# Fitting an antibody to a helical face of an Hpt domain

A helical protein surface poses a mixed chemical problem. Leucines lie close to lysines, glutamates and amides, and covering one kind of side chain often means taking water away from another. Here the target is an Hpt domain-containing protein from Thiospirochaeta perfilievii, and the binder is an antibody Fv.

Target sequence: MEIMNISAFLEEMDNDYDDVNMIVTEFSESIKIQLQNMLEQLGRGDFTTLSREAHSIKGGARNVMAPRLESAAENLEFAAKDFNQNNIKKSLNNLSEEFLVFNKFITENLYINH

Starting design: VH: EVQLVQSGPELKKPGASVKVSCKASGYTSTFTLMNWVRQAPGQGLEWMGWIFIGIGQLTYADDFKGRFVFSLDTSVSTAYLQISSLKAEDTAVYYCERYFPEANWGQGTLVTVSS VL: DIQVTQSPSSLSASVGDRVTITCITSTDFSKFVNWYQQKPGKVPKLLISGASTLEPGVPSRFSGSGSGTDFTLTISSLQPEDVATYYCLQFYKGILTFGQGTKVEIK

Computed backbone of the complex, before any changes:
């Protein structure tokens, strides 16, 4: 699986680099907030709300054509719906690592290319 | 599998500064929540705050806003606690603790502040 | 303000006794209470996460329960190596709060 299909997303956005950069940056910043929220939701045992946050990240990742990040968010969503605390911890850790990979990739490949 | 190795004991005079290190050996860039915890002699555990590795967020407990500074050097997988303007009441063991995804503790660093 | 109160502050029991330590939190919404063991002169060790999940390698005589604001750590049959101070820890709204500790000794 690729980190992000930048060329396909650019084509979808009519090669508008400014719009692509804005959308991806807003998505990335949103994930930082959502990761913090999900740690608190894990701490409270609010797995229903945690699943909704993961679902939101999954949808955003699909929209920017980031299949690795989408898959990580889906796994977390399923773990939260299953109320499995150990799987939630593991899936949240994996989503966080995939986000770091994604964030480095967009910095190196979108920022530099713009 | 991650091990947290802290710097050795420190003997300081009031008004000095100290920097305690906490190196994560075996760590490879895991998204991690690191706590700093203080234990004064004969006292209980006291949460000082945390550093959210990966997104760079810091949170300090109210009593530790000011002279206590957390920092991180990801190139050497090391978290730091710096205490400035040391006071006698800062004498304690300072622990780093990986809270998430799994808990493990550094061995602790004794800081003694004495005239 | 978040408050976490442990009871008792200390206890003394015989080998084989059932020991119960309680932790009362000021929030009604937390299931995330961790229990830590600190033996004399040692670093703390996580025993139980998420109120009831036993950590790997922890003897089965340790158990945790509770919900809402009331949580318990139970040692079903106290052993000499269980002499320690036990702490509960609550996570709520980005803040971690330790209980004051319960010192457990053998008679």
């Amino acid at each position: 699986m690729e980190i992000m299909n930048i060329s396909a997303f650019l084509e979808e956005m009519d090669n508008d680099y400014d719009d692509v950069n804005m959308i991806v940056t807003e998505f990335s910043e949103s994930i930082k907030i959502q990761l913090q929220n999900m740690l608190e939701q894990l701490g409270r045992g609010d797995f229903t709300t945690l699943s909704r946050e993961a679902h939101s990240i999954k949808g955003g990742a699909r929209n920017v054509m980031a299949p690795r990040l989408e898959s990580a968010a889906e796994n977390l969503e399923f773990a939260a719906k299953d109320f499995n605390q150990n799987n939630i911890k593991k899936s949240l850790n994996n989503l966080s690592e995939e986000f770091l990979v994604f964030n480095k990739f967009i910095t190196e490949n979108l920022y530099i290319n713009h | 599998e991650v091990q947290l190795v802290q710097s050795g004991p420190e003997l300081k005079k009031p008004g000095a500064s100290v920097k305690v290190s906490c190196k994560a050996s075996g760590y490879t860039s895991t998204f991690t929540l690191m706590n700093w915890v203080r234990q004064a002699p004969g006292q209980g555990l006291e949460w000082m705050g945390w550093i959210f590795i990966g997104i760079g967020q810091l949170t300090y407990a109210d009593d530790f806003k000011g002279r206590f500074v957390f920092s991180l050097d990801t190139s050497v997988s090391t978290a730091y606690l710096q205490i400035s303007s040391l006071k006698a009441e800062d004498t304690a063991v300072y622990y780093c603790e990986r809270y998430f995804p799994e808990a493990n503790w550094g061995q602790g660093t004794l800081v003694t502040v004495s005239s | 303000d978040i408050q976490v109160t442990q009871s008792p502050s200390s206890l003394s029991a015989s080998v084989g006794d059932r020991v119960t330590i309680t932790c009362i939190t000021s929030t009604d919404f937390s299931k995330f209470v961790n229990w830590y063991q600190q033996k004399p002169g040692k670093v703390p060790k996580l025993l139980i996460s998420g109120a009831s999940t036993l950590e790997p390698g922890v003897p089965s005589r340790f158990s945790g329960s509770g919900s809402g604001t009331d949580f318990t750590l139970t040692i079903s049959s106290l052993q000499p190596e269980d002499v320690a101070t036990y702490y509960c820890l609550q996570f709520y709204k980005g803040i971690l709060t330790f209980g004051q500790g319960t010192k457990v000794e053998i008679k």

All structures and outcomes here are computed, and none has been confirmed by experiment. HC and LC mark the antibody's heavy and light chains, each numbered sequentially; residues without either label belong to the target. Each variant is compared with the parent sequence, the best design so far.

## CDR-L3, CDR-H2 and CDR-H1

The starting design has no reliable pose, so the partners of LC F91 are unknown. Where does the LC F91A variant stand relative to the parent sequence?

Prediction: Behind it. The pose remains uncertain, leaving no contacts to explain the loss.

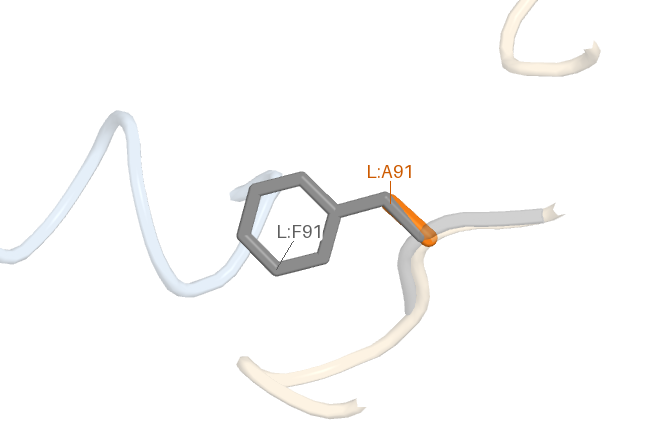
LC F91A, overlaid on its parent, has no target residue near enough to draw; close-ups show old side chains in gray, new ones in orange and target residues in blue. The close-ups each come from a single predicted structure, whose polar contacts are dashed; the text counts only contacts that most of the models share.

HC G54 likewise has no assignable partners. Would HC G54A be expected to raise or lower binding?

Prediction: Raise it greatly, and this variant becomes the parent sequence. A defined pose emerges with HC A54 against S96. The methyl group may fill a small gap while restraining a flexible loop.

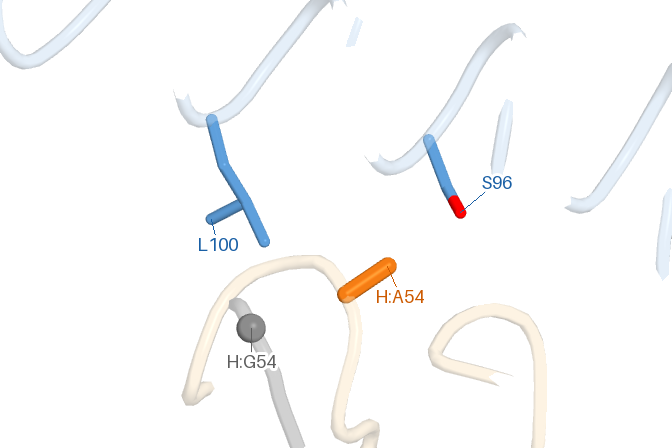
HC G54A is shown with target S96 and L100.

HC L33 rests against L39. Is binding increased, decreased or unchanged by HC L33H?

Prediction: Essentially unchanged, and the edit is not kept. The histidine finds no lasting partner, while HC Y99 gains contact with K89. The leucine's contact seems replaceable.

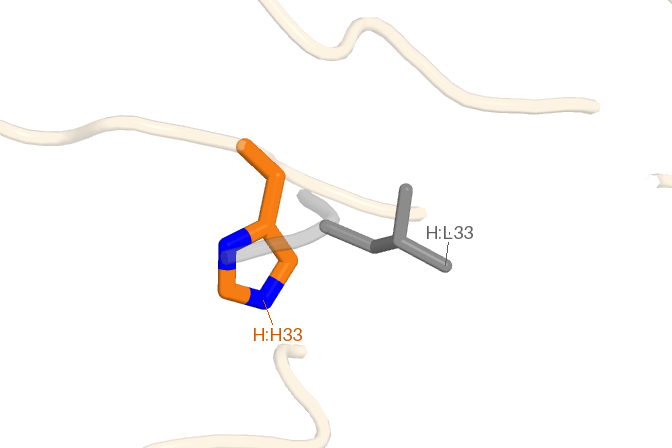
HC L33H is overlaid on its parent, with no target residue near enough to draw.

## CDR-H3 and the neighboring loops

HC S29 has no stable target contact, and HC F100 lies against L39. How does a variant with HC S29R and HC F100H bind compared with the parent sequence?

Prediction: More weakly. HC R29 forms salt bridges with E97 and E98, and HC H100 meets N93. HC Y27 and HC Y99 gain contacts, but HC Q57 loses its hydrogen bond to Q36. Losing nonpolar contact with L39 may outweigh the gains, though neither edit is isolated.

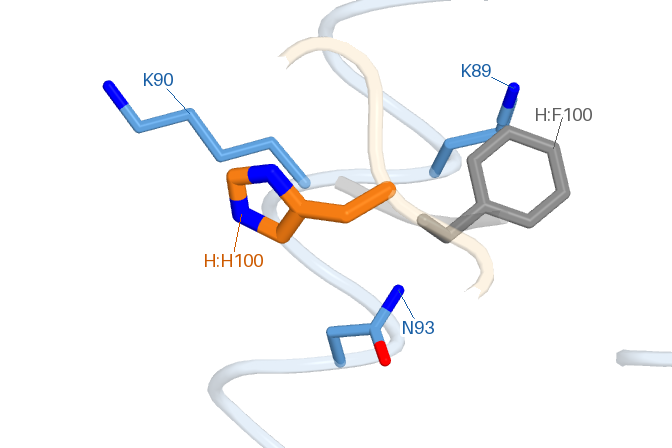
HC F100H is overlaid on its parent beside target K89, K90 and N93.

HC P101 only grazes K89, and HC S29 still lacks a partner. What does pairing HC S29R with HC P101F do to target engagement?

Prediction: Probably little, and neither edit is kept. HC F101 presses against K89. HC R29 pairs with E98 and hydrogen-bonds to N94, but approaches the like-charged R68. HC Y27 and HC T30 gain contacts while HC F52 leaves L35, so gains and costs may cancel.

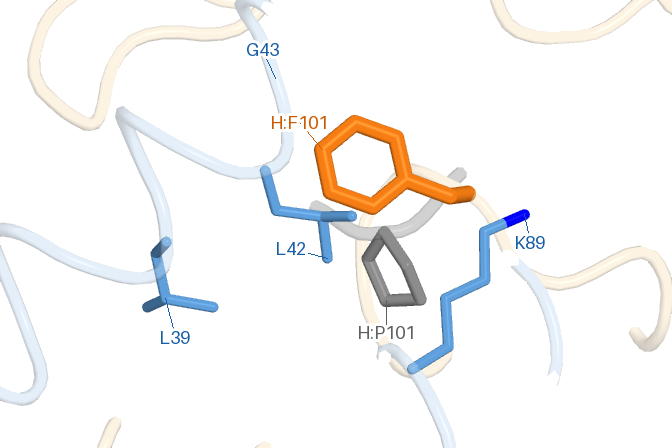
HC P101F is shown with target L39, L42, G43 and K89.

HC F100K replaces the ring touching L39 with lysine. Where does this variant stand against the parent sequence?

Prediction: Far behind. No dependable pose remains, plausibly because a flexible, charged side chain is a poor partner for leucine.

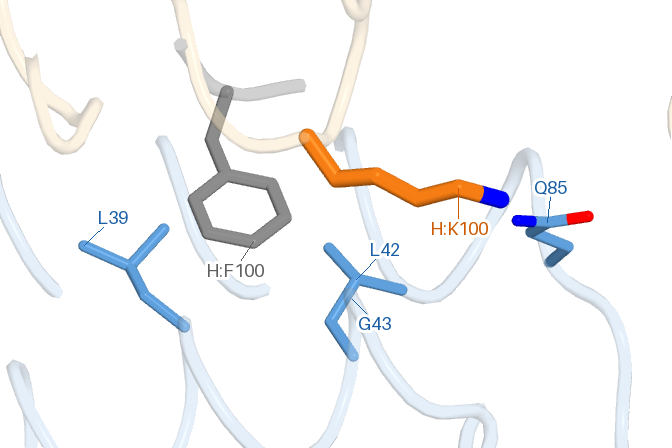
HC F100K is shown with target L39, L42, G43 and Q85.

Would HC F100R, exchanging that same L39 partner for arginine, raise or lower binding?

Prediction: Lower it sharply, most likely. The antibody again cannot be placed reliably. Arginine's flat but charged end apparently cannot substitute for a nonpolar ring.

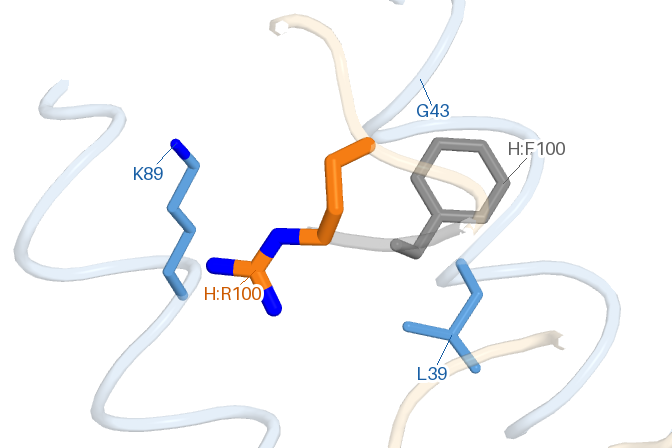
HC F100R is shown with target L39, G43 and K89.

HC L33 contacts L39, and LC F91 lies against E40. How would you classify the combined effect of HC L33Y and LC F91Y on binding?

Prediction: Increased, and both edits enter the parent sequence. HC Y33 has no persistent target contact, and LC Y91 stays against E40. HC F52 trades L35 for S96, while HC Y99 gains L42 and a hydrogen bond to Q85. The benefit may come from repositioning nearby loops, but cannot be assigned to either edit.

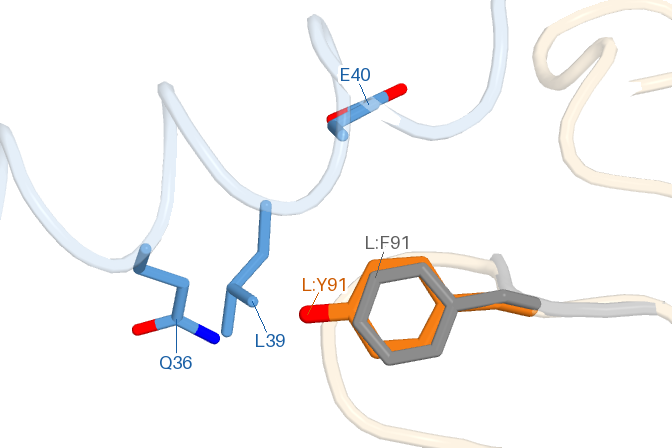
LC F91Y is overlaid on its parent beside target Q36, L39 and E40.

## Along CDR-H3 and CDR-H2

HC Y99 now lies against L42 and K89 and hydrogen-bonds to Q85. How does the HC Y99S variant bind compared with the parent sequence?

Prediction: More weakly. The serine only brushes K89, and LC K31 loses R44, although HC T32 gains S96. Serine keeps a hydroxyl but presumably lacks the ring's reach and surface.

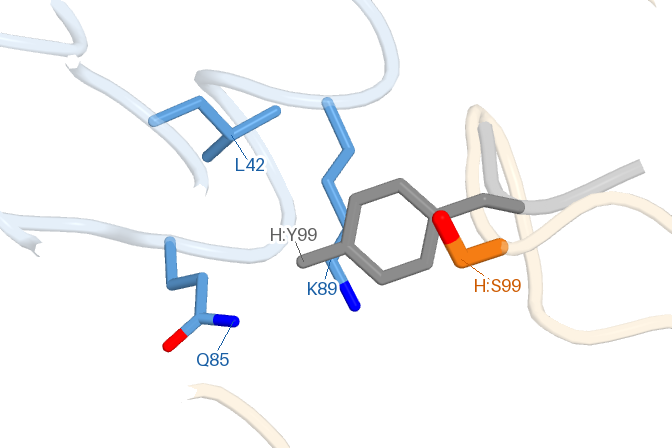
HC Y99S is shown with target L42, Q85 and K89.

HC I55 nestles against K32 and L35. What consequence would HC I55Y have for engagement?

Prediction: Probably weaker engagement. The tyrosine retains only K32, and the pose shifts. HC F31 gains L35, L39 and S96, but HC W50 leaves L39, and HC T30 and HC T32 lose their packing against E97. The ring may be too bulky for the original fit.

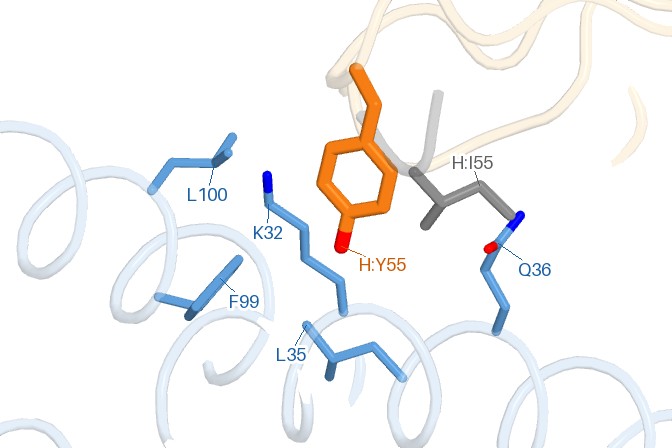
HC I55Y is overlaid on its parent beside target K32, L35, Q36, F99 and L100.

HC F100 now sits among L39, K89, L92 and N93. Where does the HC F100Y variant stand relative to the parent sequence?

Prediction: Far behind. The tyrosine has the same neighbors, so contacts alone do not explain the drop. Its hydroxyl may be buried without a hydrogen-bond partner.

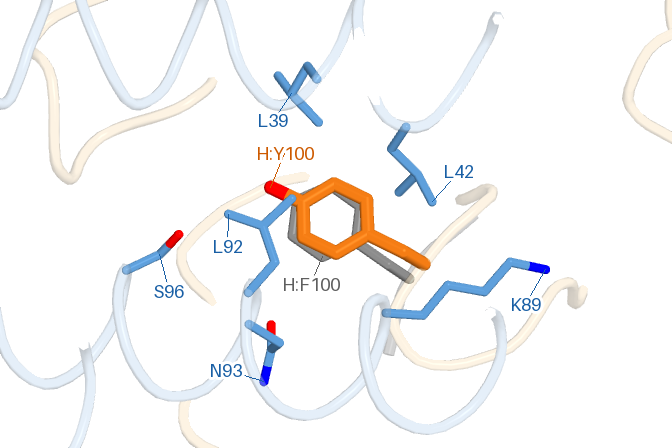
HC F100Y is shown with target L39, L42, K89, L92, N93 and S96.

HC P101 rests on K90 and N93. Would HC P101T raise or lower binding?

Prediction: Lower it greatly. The threonine merely skims K89, and HC Y99 loses L42, Q85 and K89, although HC F52 gains L35 and HC F100 gains G43. Proline may help shape the loop so that its neighbors fit.

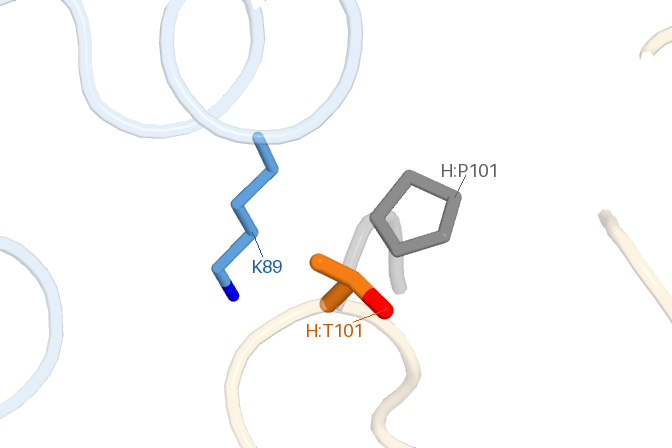
HC P101T is overlaid on its parent beside target K89.

HC R98 hydrogen-bonds to N93. Is binding increased, decreased or unchanged by HC R98E?

Prediction: Decreased. The glutamate holds no target partner, and HC Y99 loses its bond to Q85, while HC F52 gains L35. The shorter, oppositely charged side chain probably cannot replace arginine as a hydrogen-bond donor.

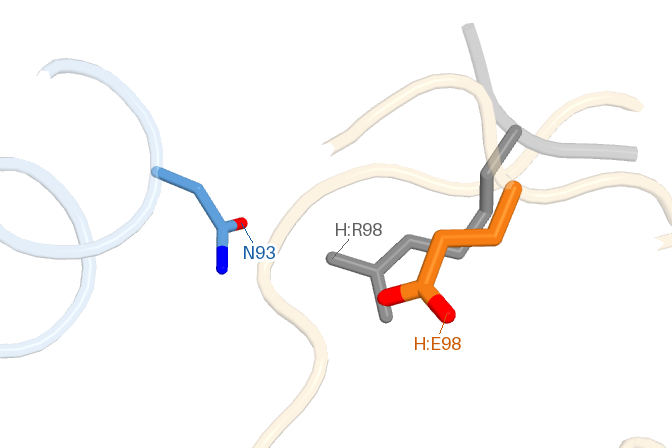
HC R98E is shown with target N93.

HC A54 sits against S96. How does the HC A54E variant bind compared with the parent sequence?

Prediction: Much more weakly. The glutamate meets L100 instead, HC T32 loses E97, and HC Y99 loses its bond to Q85. A long, charged side chain seems ill suited to a small space beside leucine.

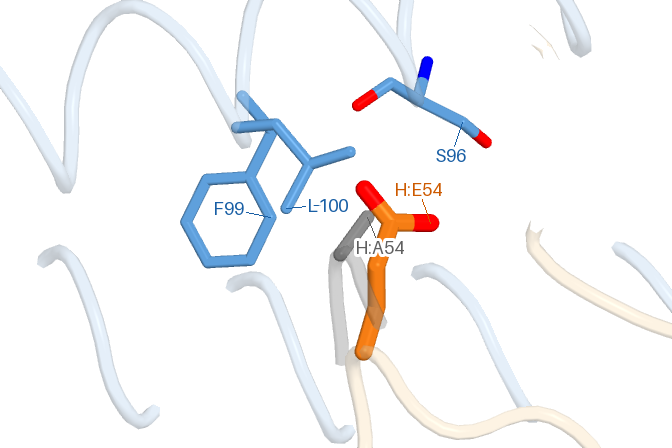
HC A54E is shown with target S96, F99 and L100.

## From CDR-H1 across to CDR-L3

HC T32 touches E97, while HC I55 touches K32 and L35. What would HC T32S together with HC I55P do to engagement?

Prediction: Probably weaken it. HC S32 only grazes S96 and L100, whereas HC P55 contacts K32, L35 and Q36. Lost packing at E97 or proline's backbone constraint could be responsible; this variant cannot separate them.

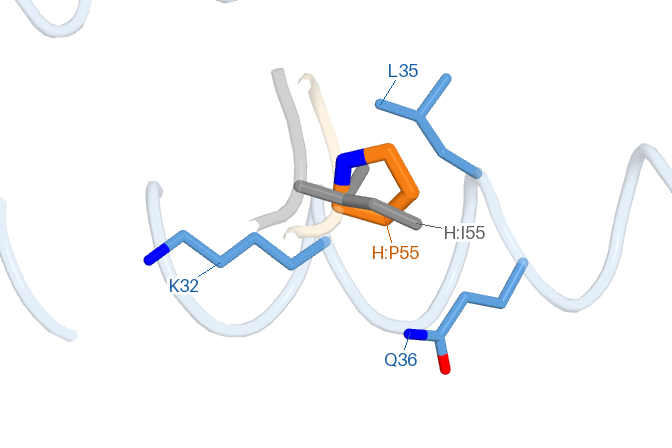
HC I55P is shown with target K32, L35 and Q36.

HC P101S replaces the proline lying against K90 and N93. Where does this variant stand against the parent sequence?

Prediction: Far behind, with no trustworthy pose. Serine and threonine both fare badly, whereas phenylalanine is tolerated alongside HC S29R in an earlier parent. Nonpolar surface may therefore matter here as well as loop shape.

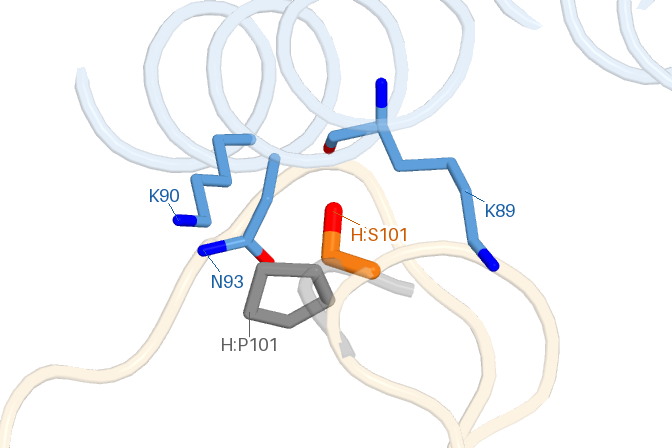
HC P101S is laid onto the parent's pose beside target K89, K90 and N93.

LC Y91 lies against E40. Would LC Y91P be expected to raise or lower binding?

Prediction: Raise it, most likely, and the edit is kept. The proline has no lasting target contact. HC T30 gains a backbone hydrogen bond to N93, while LC K31 loses R44 and LC S49 loses its bond to Q85. These contacts do not clearly explain the gain. Since alanine here sets the starting design back, loop shape is a likelier cause than small size alone.

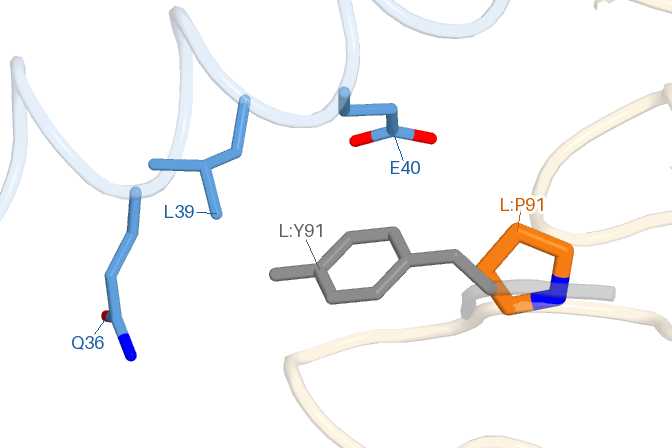
LC Y91P is shown with target Q36, L39 and E40.

## The whole interface

The best design carries HC L33Y, HC G54A and LC F91P relative to the start. It has a confidently modelled interface and is predicted to bind far better.

Final design: VH: EVQLVQSGPELKKPGASVKVSCKASGYTSTFTYMNWVRQAPGQGLEWMGWIFIAIGQLTYADDFKGRFVFSLDTSVSTAYLQISSLKAEDTAVYYCERYFPEANWGQGTLVTVSS VL: DIQVTQSPSSLSASVGDRVTITCITSTDFSKFVNWYQQKPGKVPKLLISGASTLEPGVPSRFSGSGSGTDFTLTISSLQPEDVATYYCLQPYKGILTFGQGTKVEIK

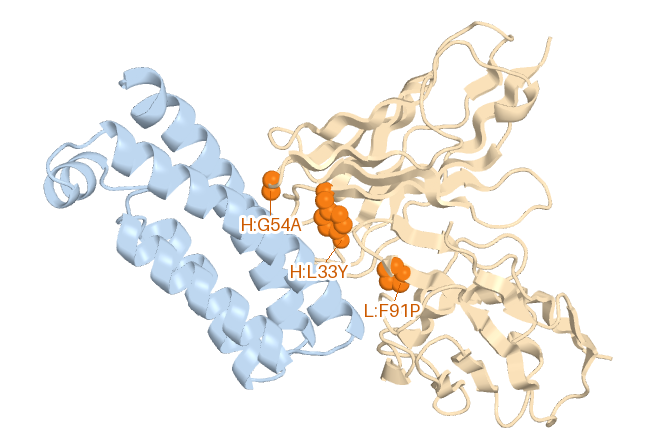
The final complex shows the target in pale blue and the antibody in pale orange, with side chains that differ from the start as orange spheres.

The predictions favor an interface carried mainly by the heavy chain. In CDR-H3, they favor phenylalanine at HC 100 against L39 and L92, a tyrosine at HC 99 reaching L42 and Q85, proline at HC 101, and arginine at HC 98. In CDR-H2, they favor a small alanine at HC 54 against S96 and a branched, nonpolar isoleucine at HC 55 beside L35.

Other modelled contacts are untested by edits. HC W50 and HC F52 cover L39, and HC I53 covers L100. Around them, HC T30 and the HC F31 backbone contact support hydrogen bonding to E97, HC Q57 bonds to Q36, and LC E55 forms a salt bridge with K89. The retained HC Y33 and LC P91 make no steady target contact, so any benefit from them is probably indirect.

The predictions argue against charge or even an added hydroxyl at HC 100, small polar side chains at HC 99 and HC 101, glutamate at HC 54 or HC 98, and a bulky tyrosine at HC 55.